Biochemist: The target is an AbrB/MazE/SpoVT family DNA-binding domain-containing protein from Microbacterium.

Target sequence: MSGLLVHGPRMIGARRQLSIPRRVLVSAGIEVPGRVRFEVAEGVVCVRRAEEGEEGAQMVSKVGQLVTPPWVMQTLGVGVGGAIYARPRADAVVEVLAGSRLQFELEGAA

Starting nanobody binder, numbered sequentially: QVQLQESGGGLVQAGGSLRLSCTYSGQTFEIDAMGWFRQAPGKERETVATIIGADGYTQYADAVKGRFTISRDNAKDTVYLEMNSLKPEDTAVYYCASRSLGYGYGVSTNWGQGTQVTVSS

Modelled complex:
């Protein structure tokens, strides 16, 4: 059985705060609290472990809270109040996904 | 490729109950969401209930809230729809569907062949 399903939803707060579930970060090997950054890799938005002083790095809080850069929101097509899912993809990498991708499209059936 | 098999449909009197099952097989480790949908004669297919992700986030159509329950048993690769207090208006072909996200923006949706539920008055 796959344990790599998406986790969420989590809503982007008014100050762009986002709480990725701690269990998702830890299962990917990201220390919590710890340094992370957003990046795009192979067409997907990810959060990964960052080094001290690395450009774009920020601390994720012990409850998994971080700040969503505007470019991430633009890339995902989500705004404040928007739904986000997360899943571990590789060592120290967590993919971040727009919630709209999990809605069923019911052309002719909706 | 994900394959879906529904079962549990049939004829039941109003007020009765049925439990639908949907067993999924194939590349099931990539399934991110599942749902139950229905299509009554002369109507468009509509969402009944969905269950999303590892946390099992559920959503229901207003018409079935409080009467139907979607659940998932990952050990059996099965999604259920428990239907209680059935009404003639629930008569439809019920479909199971899965949604798998790929890397990037890709998505695939797979549908079962459907199971008939008929609720007599």
């Amino acid at each position: 059985m796959s344990g790599l399903l998406v986790h969420g939803p989590r809503m982007i707060g008014a100050r762009r705060q986002l709480s990725i579930p701690r269990r998702v970060l830890v299962s990917a090997g990201i220390e919590v609290p710890g340094r992370v950054r957003f990046e795009v890799a192979e067409g997907v938005v990810c959060v990964r472990r960052a080094e001290e002083g690395e450009e774009g790095a920020q601390m994720v809080s012990k409850v998994g809270q971080l700040v969503t850069p505007p470019w991430v929101m633009q890339t995902l097509g989500v705004g404040v109040g928007g739904a986000i899912y997360a899943r571990p993809r590789a060592d120290a990498v967590v993919e971040v996904l727009a919630g709209s991708r999990l809605q069923f499209e019911l052309e002719g059936a909706a | 490729q994900v394959q879906l098999q529904e079962s549990g449909g049939g004829l039941v009197q109003a007020g009765g109950s049925l439990r639908l099952s949907c067993t999924y097989s194939g590349q099931t480790f990539e399934i991110d969401a599942m749902g139950w949908f229905r299509q009554a004669p002369g109507k468009e297919r509509e969402t009944v209930a969905t269950i999303i992700g590892a946390d099992g986030y559920t959503q229901y159509a207003d018409a079935v809230k409080g009467r139907f329950t979607i659940s998932r048993d990952n050990a059996k690769d099965t999604v259920y729809l428990e239907m209680n207090s059935l009404k003639p208006e629930d008569t439809a072909v019920y479909y199971c569907a899965s949604r798998s996200l790929g890397y990037g923006y890709g998505v695939s949706t797979n549908w079962g062949q459907g199971t008939q539920v008929t609720v007599s008055s």

Structural biologist: Every structure and binding outcome here is a prediction from a modelled interface, not a measurement.

Biochemist: How does a binder with I to D at position 52 and G to W at position 102 compare with the start?

Structural biologist: It probably underperforms by far, so the start remains the parent sequence. Binder I52 in CDR2 lies against target Y85 and L102, while the backbone of G102 in CDR3 hydrogen-bonds to target R87. The variant cannot be placed reliably. A charge in that hydrophobic patch or the bulk of tryptophan could be responsible.

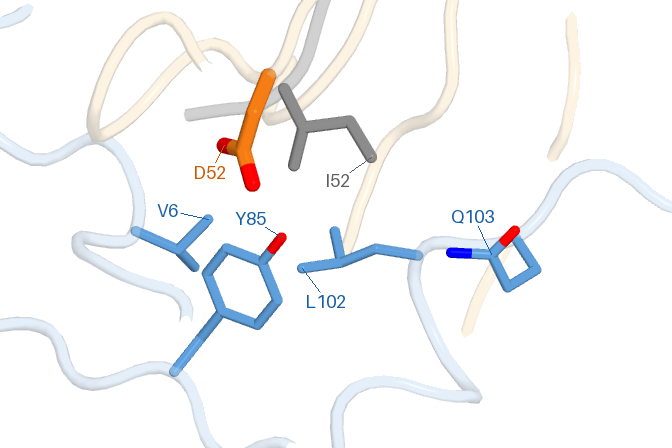
I to D at position 52, overlaid on the parent pose, with the old side chain gray, the new orange, and target V6, Y85, L102 and Q103 blue. Only one of the repeated predictions is pictured each time, with dashes for its possible hydrogen bonds; the discussion ignores those that don't recur across predictions.

Biochemist: What do D to F at position 32 and G to S at position 53 do?

Structural biologist: They are predicted to impair binding severely. Binder D32 in CDR1 forms a salt bridge with target R87 and touches target V6, which binder G53 grazes. Phenylalanine cannot make that bridge, and serine may crowd the loop, but no dependable pose emerges to show either.

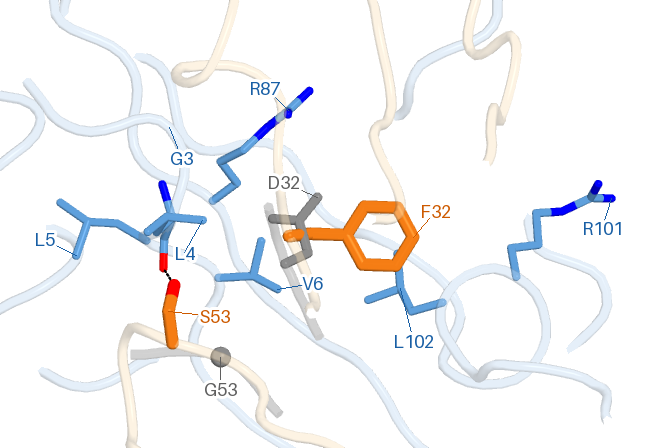
D to F at position 32 and G to S at position 53, with target L5, V6 and R87.

Biochemist: Suppose we introduce R to Y at position 99 and L to P at position 101. What happens?

Structural biologist: Binding would probably weaken drastically. In CDR3, R99 hydrogen-bonds to the backbone of target R101 and Q103 and pairs with target E105. Binder L101 rests against target L97, R101 and L102. The variant has no convincing placement; tyrosine may miss those bonds, and proline may distort the loop.

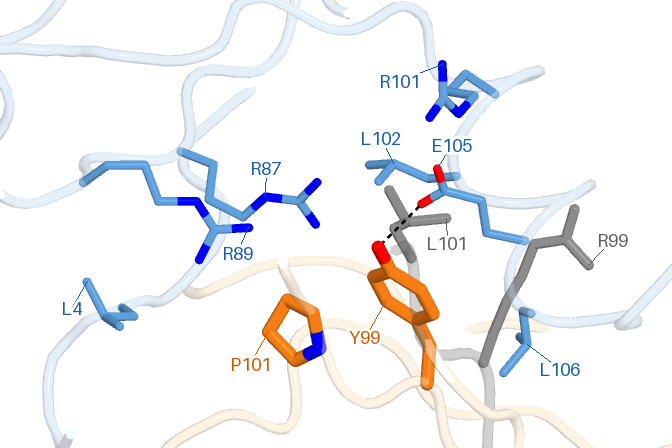
R to Y at position 99 and L to P at position 101, with target R101, L102 and E105.

Biochemist: Do D to N at position 32, Q to N at position 59 and S to T at position 98 favour binding or disfavour it?

Structural biologist: They favour it in the prediction, and this becomes the parent sequence. Binder N32 trades the salt bridge for hydrogen bonds to the backbone of target L4 and V6, plausibly because its amide can donate where aspartate cannot. Binder N59 has no stable contact, and T98, like serine, only brushes target F104. Elsewhere, binder Y105 gains a bond to target V45's backbone, while binder L101 and G106 lose contacts with target R101. No single mutation can claim the gain.

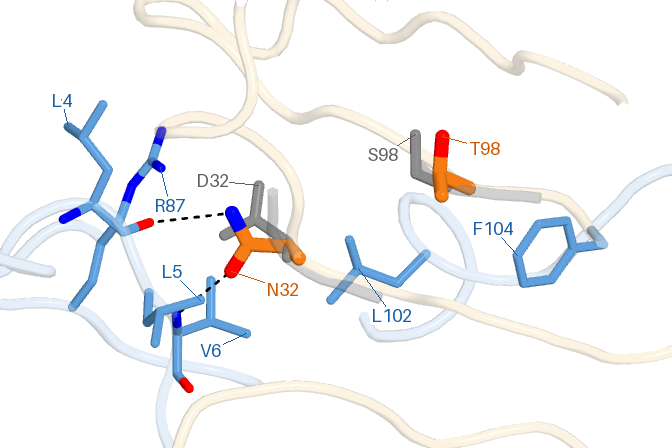
D to N at position 32 and S to T at position 98, with target L4, V6, R87 and F104.

Biochemist: Would you keep or drop a variant with I to Y at position 31 and G to W at position 35?

Structural biologist: Drop it; predicted binding suffers badly. In CDR1, I31 only skims target L5, and G35 target F104. The variant finds no reliable fit, perhaps because tryptophan needs room that the glycine site lacks.

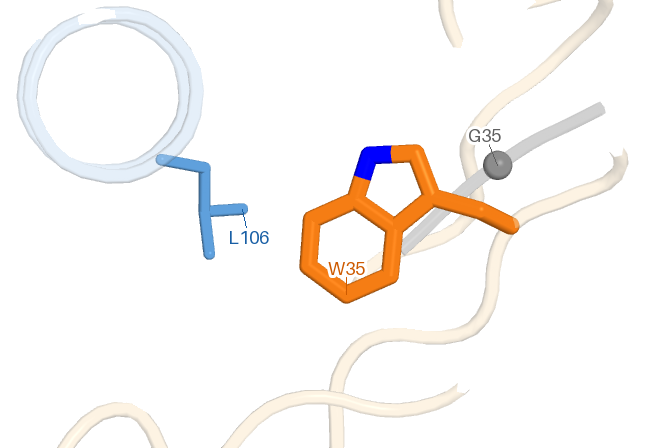
G to W at position 35, with target L106.

Biochemist: Where does D to E at position 55 with Y to F at position 57 stand?

Structural biologist: Level with the parent sequence in predicted binding, so it is not adopted. Binder E55 retains the bond to target G8's backbone, adding a hydrogen bond to target H7 and a salt bridge with target R23. Either ring at 57 meets target P9. Binder Y103 gains contacts while binder Y105 loses some, so the changes may cancel.

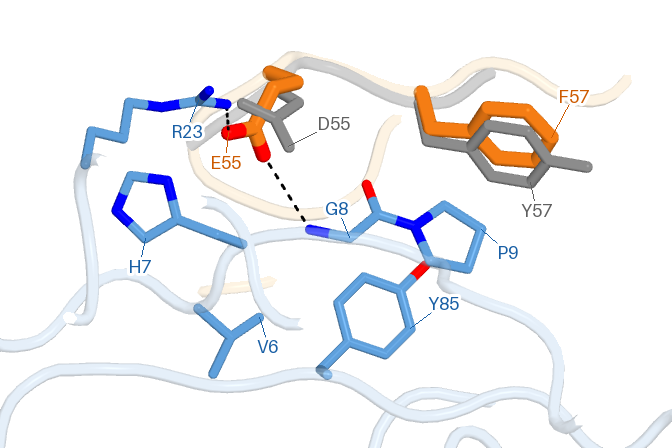
D to E at position 55 and Y to F at position 57, with target H7, G8, P9 and R23.

Biochemist: How do you rate Y to F at position 57 with N to Q at position 59?

Structural biologist: It probably matches the parent sequence, which stays. Binder F57 still lies against target P9, suggesting the hydroxyl is dispensable. The longer Q59 reaches target Q103 with a hydrogen bond that asparagine lacks, without evident benefit.

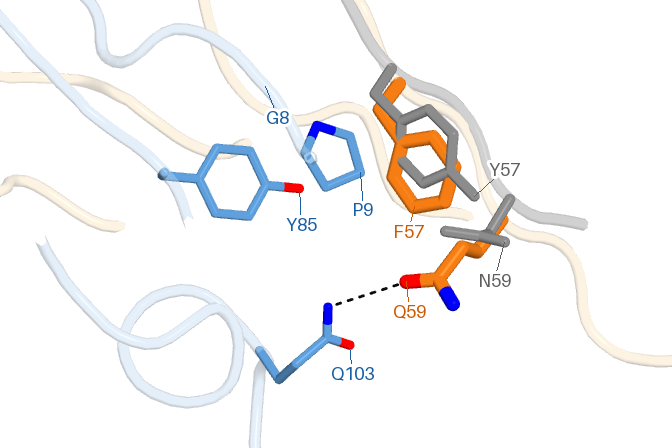
Y to F at position 57 and N to Q at position 59, with target P9 and Q103.

Biochemist: Explain the effect of I to E at position 52, D to K at position 55 and T to Y at position 98.

Structural biologist: They greatly impair modelled binding, leaving no trustworthy pose. Glutamate brings charge to the site facing target Y85 and L102, lysine reverses the charge beside target G8, and tyrosine adds bulk near target F104. Any of these could contribute.

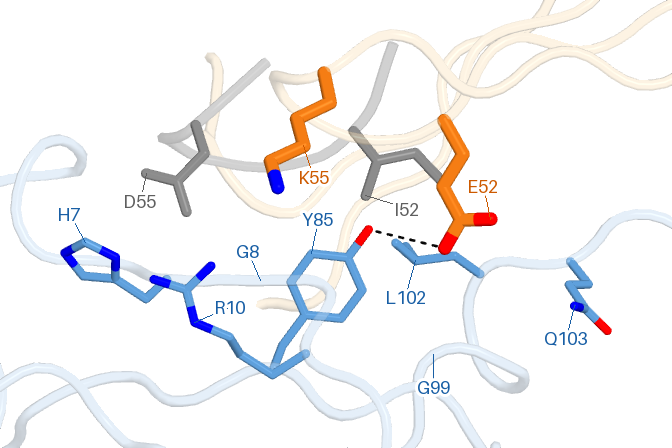
I to E at position 52 and D to K at position 55, with target G8, R10, Y85 and L102.

Biochemist: What would happen with R to Y at position 99 and G to S at position 102?

Structural biologist: Binding would likely fall sharply. In the parent sequence, R99 bonds to the backbone of target R101 and Q103, and the G102 backbone to target R87. The variant's placement is uncertain. Both variants carrying Y99 fare very poorly, which points toward the lost arginine, though neither isolates it.

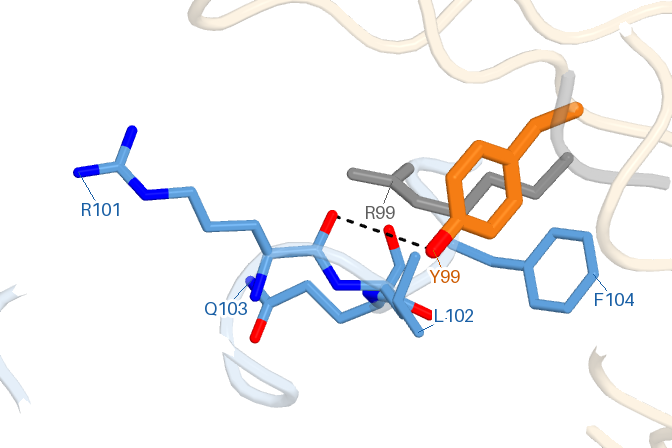
R to Y at position 99, with target R101, L102, Q103 and F104.

Biochemist: Is binding favoured or disfavoured by G to I at position 35, D to Y at position 55 and T to V at position 98?

Structural biologist: Strongly disfavoured, the prediction says. Binder G35 and T98 sit at the edge of target F104, and binder D55 bonds to target G8's backbone. Crowding at 35 or losing the carboxylate at 55 might matter, but there is no credible pose to inspect.

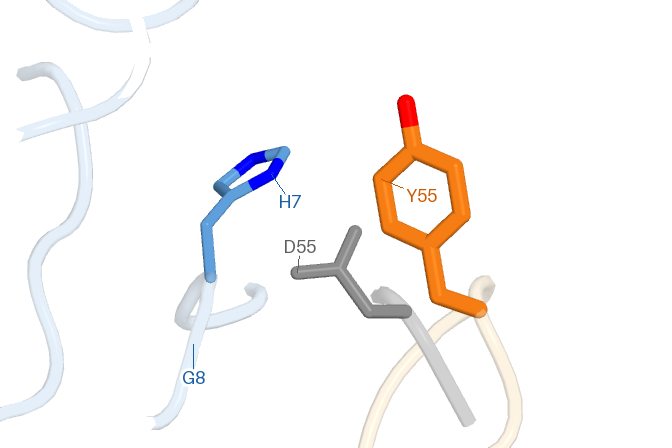
D to Y at position 55, overlaid on the parent pose, with target H7 and G8.

Biochemist: Keep or drop N to Q at position 59 with G to D at position 106?

Structural biologist: Keep it as the parent sequence; predicted binding improves. Binder Q59 now leans on target L106, and framework T47 gains contacts with target E105 and L106, although binder A33, F37 and R99 lose some. Neither glycine nor aspartate at binder position 106 holds a lasting contact. Glutamine brings no gain in its earlier pairing, so the aspartate may contribute, but the contacts don't show how.

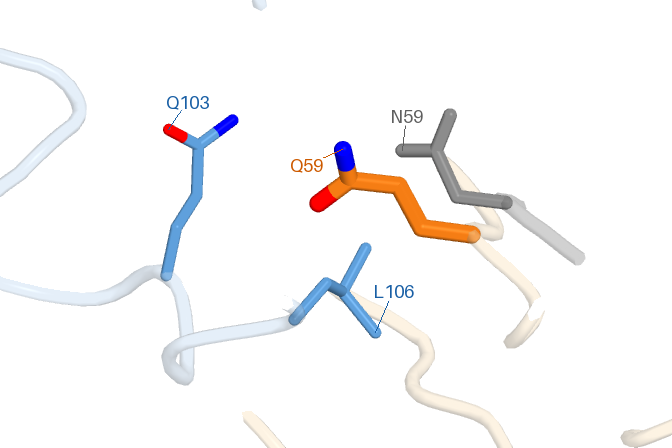
N to Q at position 59, with target Q103 and L106.

Biochemist: Where do A to I at position 54 and Y to M at position 105 leave the binder?

Structural biologist: Behind the parent sequence in predicted binding. Binder I54 preserves alanine's contacts with target L5 and H7 and its backbone bond to target V6. Binder Y105, however, spans target V44, E95, V96, L97 and R101 and bonds to the backbone of target V45 and V96, whereas methionine reaches only target G43 and R101. Losing the ring and hydroxyl seems the likelier cause.

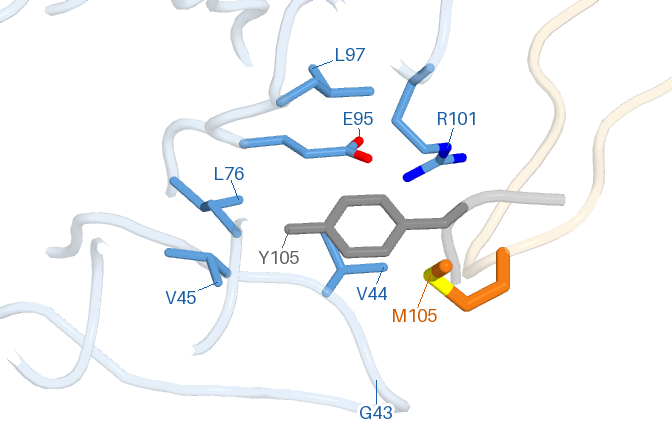
Y to M at position 105, with target G43, V44, V45, L97 and R101.

Biochemist: How does I to W at position 52 with Y to R at position 57 compare?

Structural biologist: It probably falls far short of the parent sequence. Binder I52 fits against target Y85, L102 and Q103, and binder Y57 against target P9. No clear binding arrangement remains. Tryptophan may overfill its site, and arginine may be a poor substitute for a ring against proline.

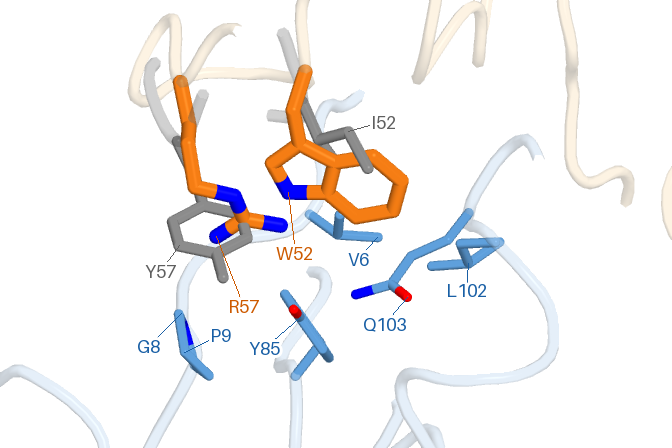
I to W at position 52 and Y to R at position 57, with target P9, Y85 and L102.

Biochemist: What do T to S at position 50 and D to E at position 55 do to binding?

Structural biologist: They are predicted to enhance it, and both enter the parent sequence. Binder S50 makes less contact with target F104 than threonine does. Binder E55 keeps the bond to target G8's backbone and, being longer, also touches and hydrogen-bonds to target H7, though aspartate's salt bridge with target R23 goes. The histidine contact may help, but E55 gives no gain in its earlier pairing, so serine or the background may matter too.

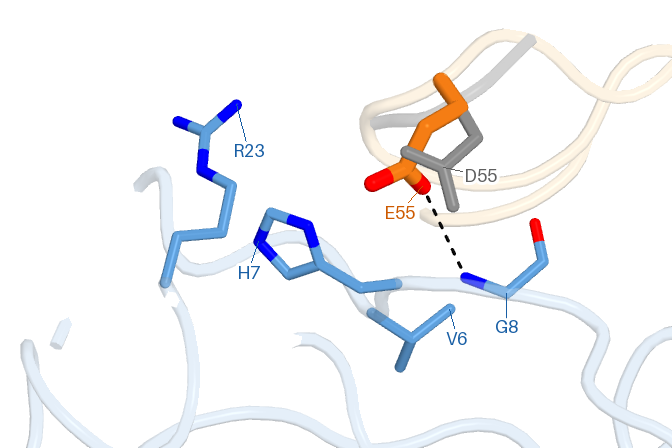
D to E at position 55, with target H7, G8 and R23.

Biochemist: Suppose we make T to Q at position 98 and R to K at position 99?

Structural biologist: Binding would probably weaken. Position 98 still just grazes target F104. Binder K99 keeps the bond to target Q103's backbone but loses the one to target L102, which binder L101 also stops touching. Arginine's broad guanidinium group may bridge backbone carbonyls better than lysine's amine.

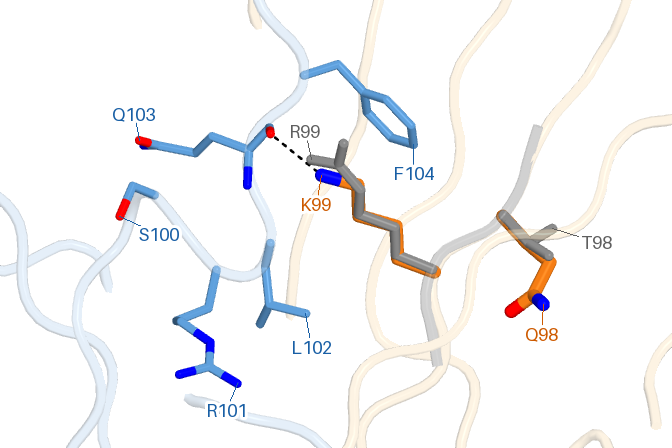
R to K at position 99 and T to Q at position 98, with target L102, Q103 and F104.

Biochemist: Do G to I at position 53 and V to Q at position 107 help or hinder?

Structural biologist: They hinder predicted binding greatly. Binder I53 loses glycine's faint touch on target V6, and binder Q107, like valine, only skims the area around target R101. Hydrogen bonds vanish from binder A54, E55 and R99 to target V6, H7 and L102, respectively. Both variants replacing G53 do very badly, suggesting CDR2 needs glycine's size or flexibility, though each carries another mutation.

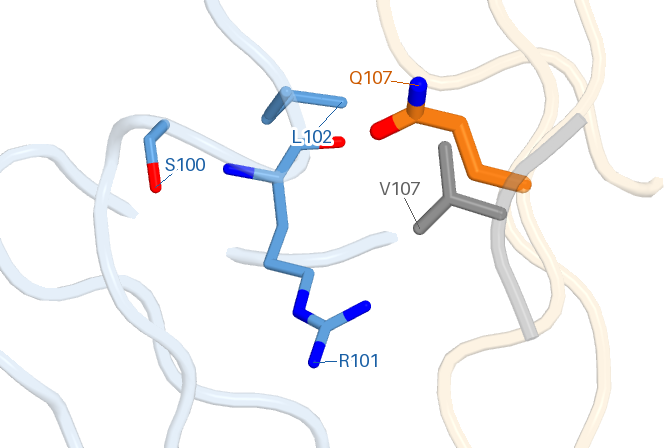
V to Q at position 107, with target S100, R101 and L102.

Biochemist: Would you keep Y to F at position 57 with G to R at position 102?

Structural biologist: Either way; computed binding hardly shifts, and the parent sequence stays. Binder F57 maintains the contact with target P9. Arginine at 102, like glycine, scarcely meets target R87, and binder L101 loses its backbone bond to that residue without obvious cost.

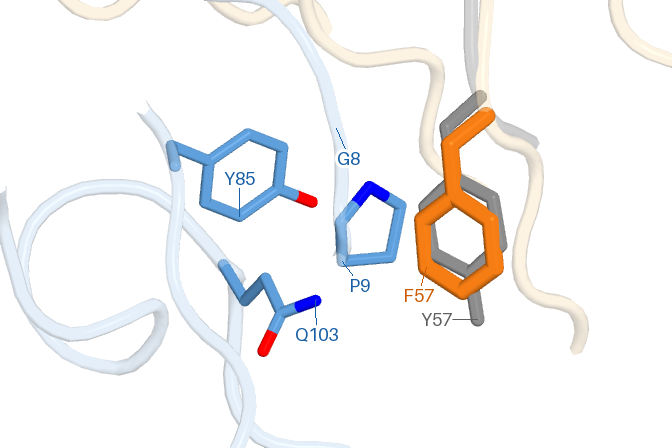
Y to F at position 57, with target G8, P9, Y85 and Q103.

Biochemist: And where does Y to L at position 57 with G to R at position 102 stand?

Structural biologist: Behind the parent sequence, by prediction. Binder L57 still touches target P9, and binder R102 stays marginal to target R87. Only position 57 differs from the previous variant, so leucine is the poorer choice, perhaps because a flat aromatic face suits proline better. Binder E46 also comes near target E107, a possible repulsion.

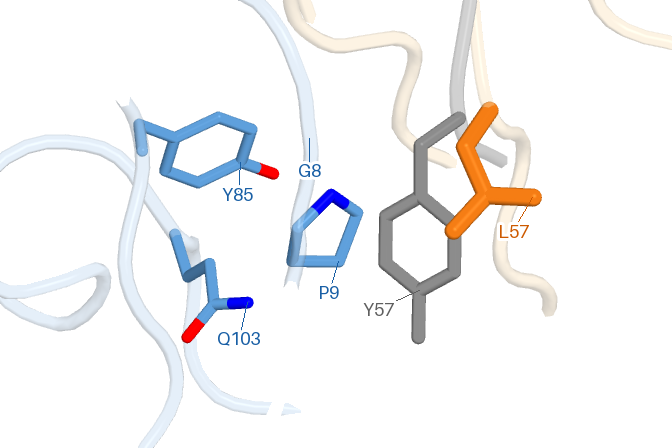
Y to L at position 57, with target G8, P9, Y85 and Q103.

Biochemist: Evaluate I to L at position 52, E to T at position 55 and L to D at position 101.

Structural biologist: The variant probably underperforms by a wide margin, and its pose is unresolved. In the parent sequence, L101 nestles against target R87, L97 and L102, a largely hydrophobic setting where aspartate may be costly. Threonine may not reach target H7, and leucine changes the shape facing target Y85. Their effects cannot be separated.

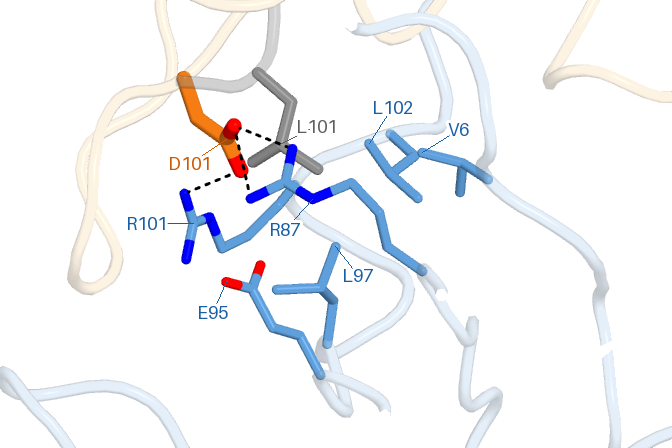
L to D at position 101, with target R87, L97 and L102.

Biochemist: Which design is best overall?

Structural biologist: The one carrying D to N at position 32, T to S at position 50, D to E at position 55, S to T at position 98 and G to D at position 106, with position 59 back at glutamine. It is predicted to bind far better than the start, with a confidently modelled interface.

Its sequence: QVQLQESGGGLVQAGGSLRLSCTYSGQTFEINAMGWFRQAPGKERETVASIIGAEGYTQYADAVKGRFTISRDNAKDTVYLEMNSLKPEDTAVYYCATRSLGYGYDVSTNWGQGTQVTVSS

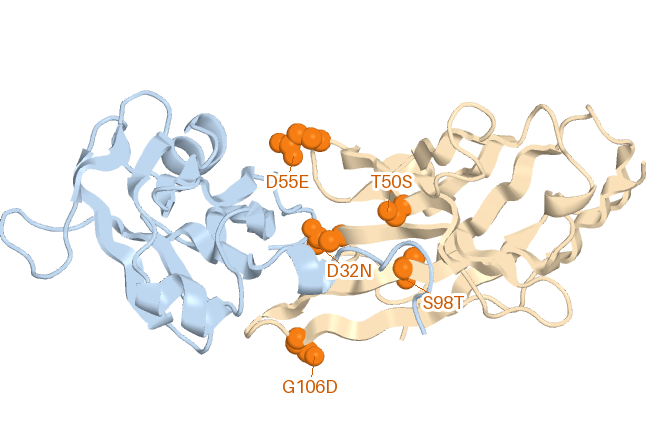
The whole final complex, with the target pale blue, the binder pale orange and side chains that differ from the start as orange spheres.

Biochemist: What does this target want from a binder?

Structural biologist: The predictions favour hydrogen bonds to its backbone, supported by hydrophobic contacts. Along target L5 to P9, that means a binder with an amide at 32, a backbone bond from 54, an acidic side chain at 55 and an aromatic ring at 57. Around target Y85, L97 and L102, they favour binder I52 and L101. Binder R99 holds the backbone of target L102 and Q103, and binder Y105 that of target V45 and V96, while binder F37, T47 and Q59 cover target F104 to L106.

They argue against charge at binder positions 52 and 101, enlarging G35 or G53, replacing R99 even with lysine, and losing the rings at 57 or 105. Because the mutations come in combinations, most of these preferences remain inferences.